# Tuning a minibinder against a bacterial RusA family nuclease

Our target is a bacterial RusA family crossover junction endodeoxyribonuclease.

Here is its sequence: MTLKFAVPIPPSVNHMYYNTRFGGKHLTKQAEQYIATSRAIINQCIEDQHWIVQDDNPWYYVDMVFYMPDRRIRDSHNCLKLLLDVMQGIIFKNDYYALPRIQSVEYDKQNPRVEIIVHVQTKSEREKAIYVISKENLASA

And here is our starting minibinder: GDVEELDRLYEEIKAAKTVEGKVKVAHRMLKVIQNSGEREELIRMVRRQAQEIGNKDPLVSVLLFPILIILS

Modelled complex:
Amino acid sequence: MTLKFAVPIPPSVNHMYYNTRFGGKHLTKQAEQYIATSRAIINQCIEDQHWIVQDDNPWYYVDMVFYMPDRRIRDSHNCLKLLLDVMQGIIFKNDYYALPRIQSVEYDKQNPRVEIIVHVQTKSEREKAIYVISKENLASA
Amino acid sequence: GDVEELDRLYEEIKAAKTVEGKVKVAHRMLKVIQNSGEREELIRMVRRQAQEIGNKDPLVSVLLFPILIILS
């Protein structure tokens, strides 16, 4: 079972929160709108692709390709928390079980976006993942 | 036929004023393609629509890409 979707490039971490007078944090209006828009897109994809949230909390691979509007140096990993927060409660129960994997950073001035594929980690994938360093990687060193 | 319907839906998604409205039209576009005997032609059409709209309406742009991804 896989779920495939695309969302807008998230706002930067510096634009996600603001501090209140007494030390609390709140989401900016920009971040709130991003979450609402992205969840609307994802919920339709969930319906169209028949995605079912798993009650037994398996591990999920969350594979992402970023299509950035320009080549400015930016830390794409800074937006991972917001992206996983968007998915929590609708794709999986708790983002603790989400294993994000940034597959590539590409450039598309015309259509900036994040393309995302989510699937439950298989036994075979988990077994392969335990061997982070392979014989081929060591031999090439 | 299906080409004309998809073209009408492209005008509708551009004209819709809310996120929910645009999402609903994108769903209808997906259903037209899934139910068509001309799936490959309609996929090429949606790809051209996504490229055409681009930065003019970023929300429409990102709504058309799930259609392409689901059908790939």

Every structure and every effect on binding here comes from a computational prediction, and none has been measured.

## Trial 1: Leu30Val and Ile70Lys

We begin with two changes to the binder, Leu30Val and Ile70Lys, and the result ranks far lower than the start. Leu30, on the binder's second helix, rests against the target's Asp48, while Ile70, on its fourth helix, meets the target's Gln49. With one shortened and the other charged, the binder can no longer be placed reliably. We cannot tell which change is responsible, and we keep neither.

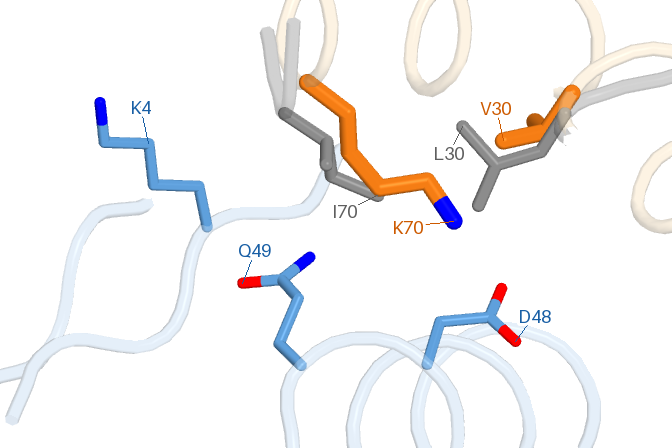
Ile70Lys and Leu30Val, with old side chains in gray, new ones in orange, and the target's Lys4, Asp48 and Gln49 in blue. Dashes in these pictures mark polar contacts in a single prediction; the description keeps to bonds found in a majority of the models.

## Trial 2: Ser61Arg

With Ser61Arg, computed binding goes down sharply. This serine, on the fourth helix, forms a hydrogen bond with Asn111 in a target loop. The arginine version has no dependable docked position, so we can only infer that its long, charged side chain fits poorly where a small hydroxyl sits.

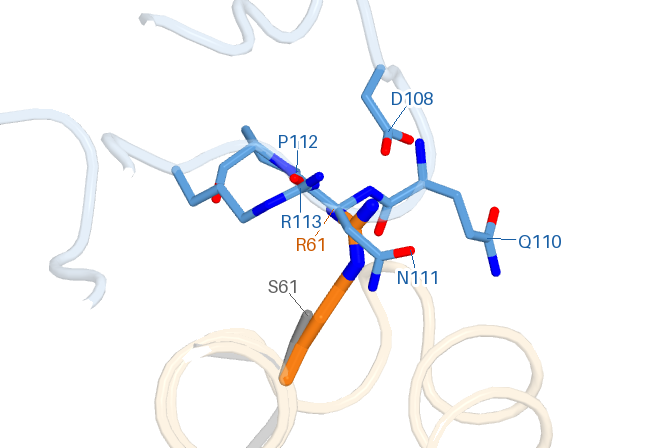
Ser61Arg, laid onto the earlier design's pose, near the target's Gln110, Asn111 and Arg113.

## Trial 3: Ala50Thr

Next comes Ala50Thr, on the third helix, and it is predicted to bind worse. Alanine hydrogen-bonds through its backbone to the target's Asn111, whereas threonine only grazes that residue. Notice that a backbone bond can depend on the side chain: extra bulk probably hinders the close approach it needs.

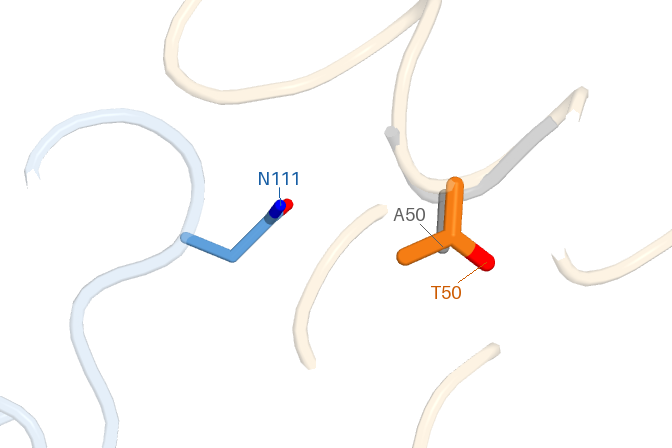
Ala50Thr beside the target's Asn111.

## Trial 4: Val62His

For Val62His, predicted affinity is much lower. Valine, on the fourth helix, nestles against the target's Val7 and Pro8, both nonpolar. Histidine is larger and more polar, a likely mismatch for that patch, and no convincing complex emerges.

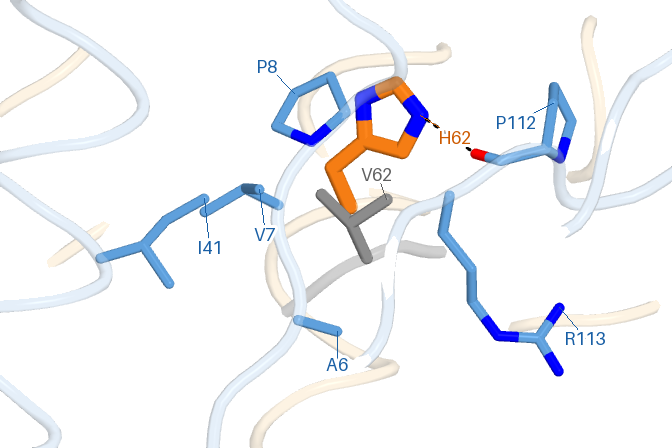
Val62His among target residues including Ala6, Val7 and Pro8.

## Trial 5: Pro66Phe

One turn along the same helix, Pro66Phe ranks far lower. The compact proline ring lies against Phe5 and Ala6 on a target strand and Cys45 on a target helix. With phenylalanine, the binder's placement becomes uncertain, perhaps because a broad, rigid ring cannot fit there.

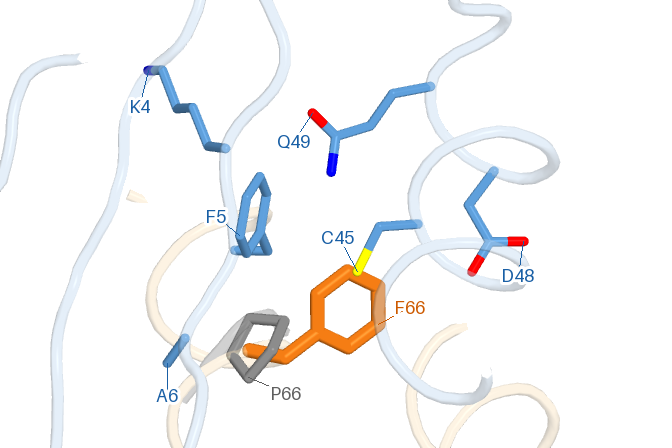
Pro66Phe with the target's Phe5, Ala6, Cys45 and their neighbours.

## Trial 6: Phe65Arg and Ile69Lys

Now take Phe65Arg and Ile69Lys together: computed binding goes far down. Both sit on the fourth helix, where Phe65 touches the target's Asn111 and Arg113, and Ile69 its Lys4 and Glu115. The variant gives no trustworthy arrangement. New positive charges near the target's Arg113 and Lys4 may be repelled despite the nearby glutamate, though this trial cannot separate the two changes.

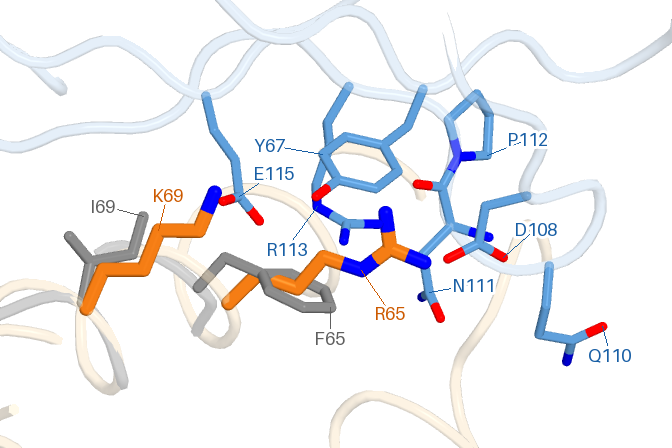
Phe65Arg and Ile69Lys, overlaid on the earlier design's pose, near the target's Asn111, Arg113 and Glu115.

## Trial 7: Phe65Lys

Phe65Lys, on its own, is also predicted to bind much worse. Removing the ring that lies against the target's Asn111 and Arg113 in favor of lysine again leaves the docking unresolved. A positive charge beside Arg113 is a plausible cause. The starting sequence remains the best design so far.

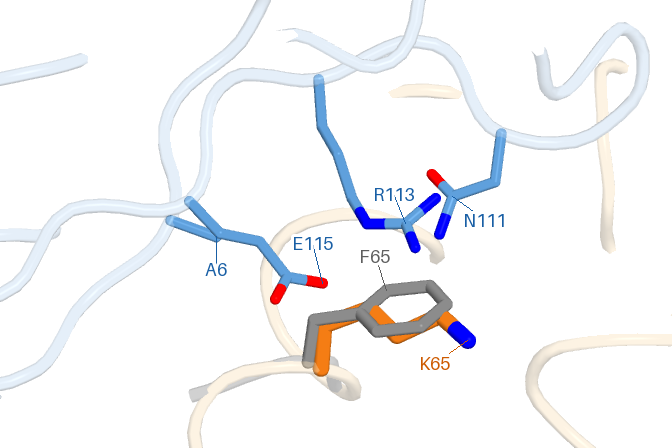
Phe65Lys with the target's Ala6, Asn111, Arg113 and Glu115.

## Trial 8: Asn55Thr and Ile69Phe

Combine Asn55Thr with Ile69Phe, and the design ranks far higher. Asn55, in a binder loop, hydrogen-bonds to the target's backbone at Lys109 and Gln110; threonine merely brushes those residues. Phe69 keeps isoleucine's contacts with the target's Lys4 and Glu115 and also reaches Ile117. Elsewhere, the binder's Pro66 and Ile70 let go of the target's Cys45 and Gln49, respectively.

The aromatic ring may cover the target's strands more fully, but we cannot credit either change alone. We carry both forward as the best design so far.

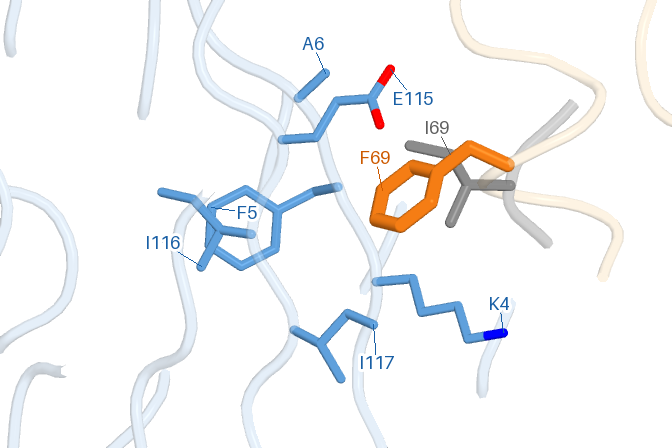
Ile69Phe with target residues including Lys4, Glu115 and Ile117.

## Trial 9: Leu63Arg

On this new background, Leu63Arg sends predicted affinity much lower. Leucine, on the fourth helix, makes a hydrophobic contact with Ile41 on the target's helix. Arginine yields no reliable complex, presumably because burying a charge against isoleucine is costly. Leucine stays.

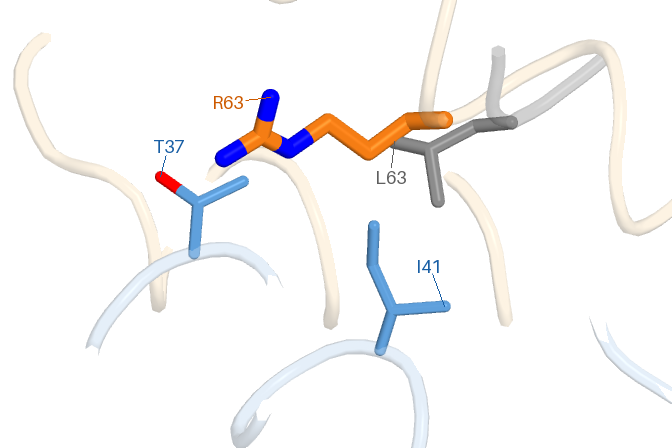
Leu63Arg beside the target's Thr37 and Ile41.

## Trial 10: Phe65Gln

We return to position 65 with Phe65Gln, and computed binding goes up. Glutamine lies against the target's Asn111 and Arg113 just as phenylalanine does, so the contacts alone do not explain the gain. A neutral amide may suit these polar neighbours better than either a greasy ring or a positive charge. Gln65 joins the best design so far.

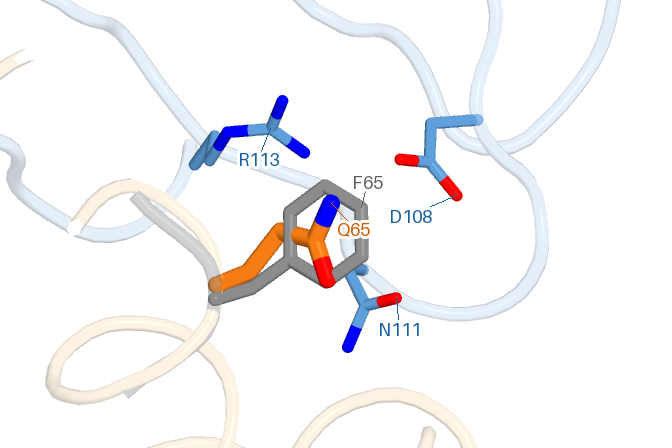
Phe65Gln with the target's Asp108, Asn111 and Arg113.

## Trial 11: Val3Arg and Phe69Leu

The pair Val3Arg and Phe69Leu ranks far lower. Position 3, on the binder's first helix, has no lasting contact with the target before or after. Phe69 by now spans the target's Lys4, Phe5, Glu115 and Ile117, and leucine retains only Phe5 and Glu115. Other contacts shift too: the binder's Gln65 leaves the target's Asn111, and Pro66 trades the target's Arg113 for Cys45.

Reduced coverage of the strands is a tempting explanation, but Arg3 could act indirectly. Neither change is kept.

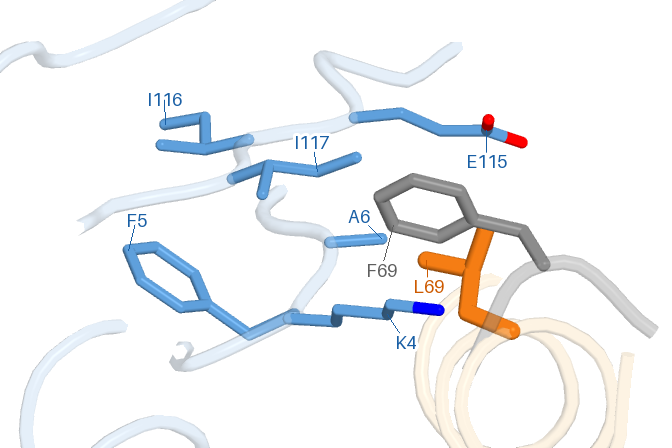
Phe69Leu with target residues including Lys4, Phe5, Glu115 and Ile117.

## Trial 12: Ala50Gln

With Ala50Gln, the design is predicted to bind far worse. Glutamine still touches the target's Asn111, but alanine's backbone hydrogen bond is gone. The binder's Gln65 also stops packing against Asn111 and instead meets the target's Ala6 and Glu115. As with threonine, a larger residue at position 50 seems to disturb the fit against this target loop.

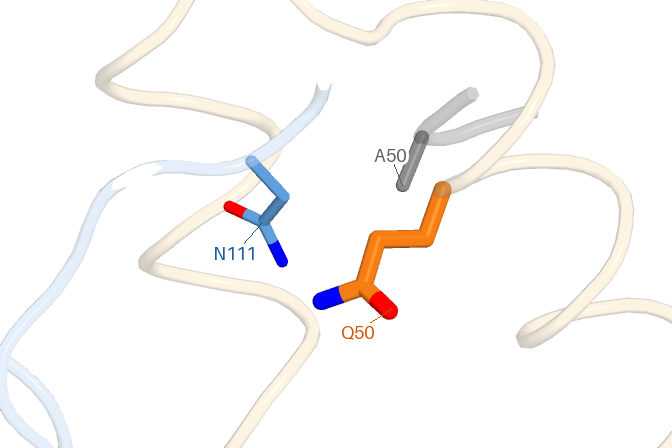
Ala50Gln next to the target's Asn111.

## Trial 13: Thr55Ser

Thr55Ser removes a single methyl group, and computed binding goes down steeply. In the best design so far, Thr55 has settled against the target's Gln110; serine hardly reaches it. The binder's Leu59, Val62 and Pro66 also lose their respective contacts with the target's Ile41, Ala6 and Arg113. Gains elsewhere, including a hydrogen bond from the binder's Gln65 to Arg113, do not make up the difference. That methyl may help seat the loop and the helix that follows it.

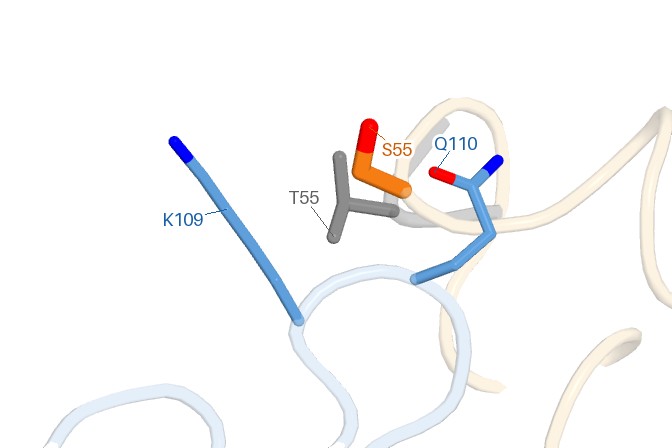
Thr55Ser beside the target's Lys109 and Gln110.

## Trial 14: Pro66Gln

For Pro66Gln, predicted affinity is higher. At this stage proline touches the target's Ala6, Arg113 and Glu115. Glutamine instead lies along Phe5 and Ala6 and hydrogen-bonds to the backbone of Ala6. Nearby, the binder's Ser61 gains a hydrogen bond to the backbone of the target's Gln110, and Gln65 gains bonds to the target's Asn111 and Arg113.

A strand's exposed backbone offers polar groups that neither a proline nor a phenylalanine side chain can satisfy, which may explain the advantage. We carry Gln66 forward.

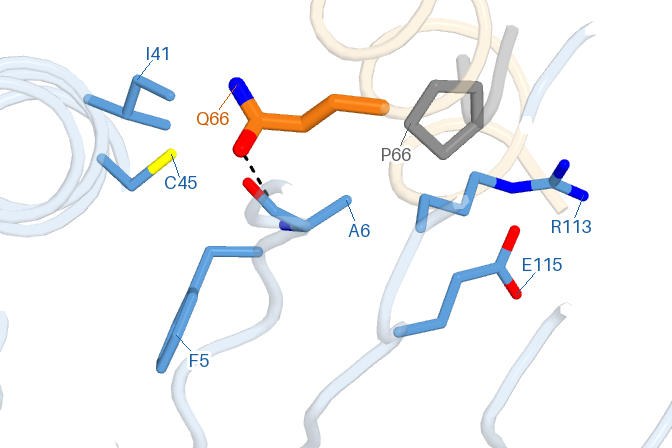
Pro66Gln with target residues including Phe5, Ala6, Arg113 and Glu115.

## Trial 15: Ser61Asp and Gln66Ile

Put Ser61Asp and Gln66Ile together, and the design ranks far lower. Ser61 hydrogen-bonds to the target's Gln110 backbone and Asn111, and Gln66 to its Ala6 backbone; the variant cannot be docked with confidence. Neither new side chain normally donates a hydrogen bond, so either change, or both, could be to blame.

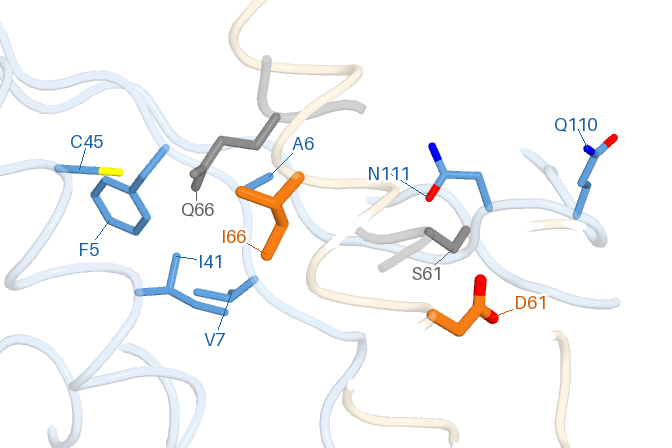
Gln66Ile and Ser61Asp with target residues including Phe5, Ala6, Gln110 and Asn111.

## Trial 16: Ala50Ile and Leu63Ile

With Ala50Ile and Leu63Ile, computed binding goes down. Ile50 loses the backbone bond to the target's Asn111 and only skims it, while Ile63 preserves leucine's contact with the target's Ile41. The binder gains some packing on the target's Ala40 and Asp48, but Leu59 leaves Ile41, and the bonds from Ser61 to the target's Gln110 and from Gln65 to its Arg113 disappear. This resembles our other results at position 50, although Leu63Ile may contribute.

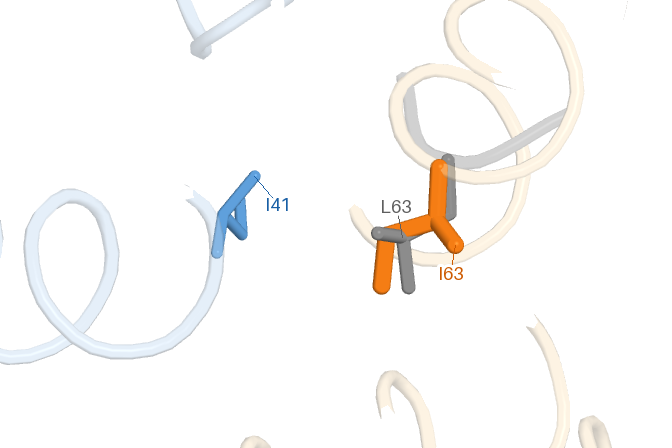
Leu63Ile beside the target's Ile41.

## Trial 17: Leu30Trp and Val62Ala

The combination of Leu30Trp and Val62Ala is predicted to bind worse. Tryptophan leans on the target's Asp48, which Leu30 now scarcely reaches. Meanwhile, Val62 covers the target's Ala6, Val7 and Pro8, and alanine holds only Pro8. Hydrogen bonds to the target's Lys4 and Arg113 also drop out. Alanine may underfill the nonpolar patch, though the two effects cannot be separated. We keep neither change.

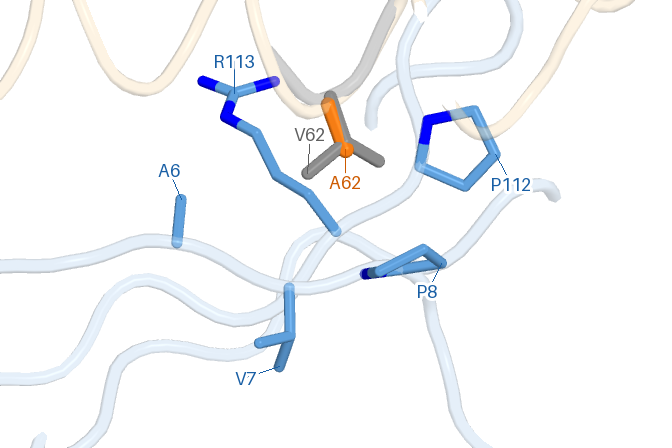
Val62Ala with target residues including Ala6, Val7 and Pro8.

## Trial 18: Gln66Ser

Gln66Ser leaves predicted affinity about the same. Serine, like glutamine, touches the target's Ala6 and hydrogen-bonds to its backbone, although it gives up Phe5. The binder's Ile70 picks up the target's Lys4, while Leu59, Ser61 and Gln65 lose links to the target's Ile41, Gln110 and Arg113, respectively. The tie suggests that bonding to Ala6 matters more here than side-chain length. With no clear gain, Gln66 stays.

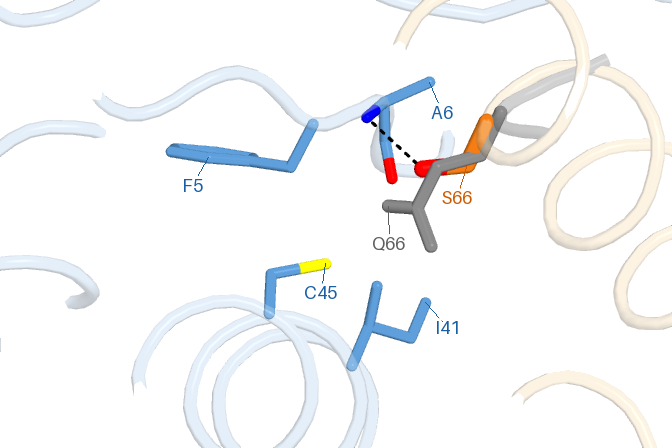
Gln66Ser with the target's Phe5, Ala6, Ile41 and Cys45.

## The resulting design: Asn55Thr, Phe65Gln, Pro66Gln and Ile69Phe

Our overall best is the design from trial 14, which carries these four changes. It ranks far higher than the start, and its interface is predicted with confidence.

Here is its sequence: GDVEELDRLYEEIKAAKTVEGKVKVAHRMLKVIQNSGEREELIRMVRRQAQEIGTKDPLVSVLLQQILFILS

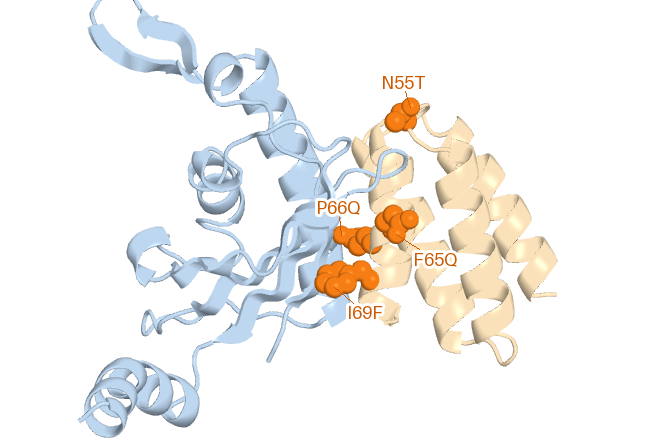
The whole final complex, with the target in pale blue, the binder in pale orange, and side chains that differ from the start as orange spheres.

So what does this target want from a binder? The predictions favor a fourth helix that matches nonpolar patches with well-sized hydrophobic side chains: Val62 against the target's Ala6, Val7 and Pro8, and Leu63, accompanied by Leu59, against its Ile41. They appear to favor an aromatic ring at binder position 69, spread across the target's strands, though that position is never changed alone. On the second helix, Val19, Val23 and His27 meet the target's helix between Thr37 and Asp48, but their preferences remain untested.

Alongside that packing, the predictions favor neutral polar side chains: Ser61 for the target's Gln110 and Asn111, Gln65 for its Asn111 and Arg113, and glutamine or serine at position 66 for its Ala6 backbone. Against the target loop, they prefer alanine at binder position 50 to every larger residue tried, and threonine to serine at position 55.

What they disfavor is positive charge at binder positions 61, 63 and 65, histidine at 62, phenylalanine at 66, and added bulk at 50.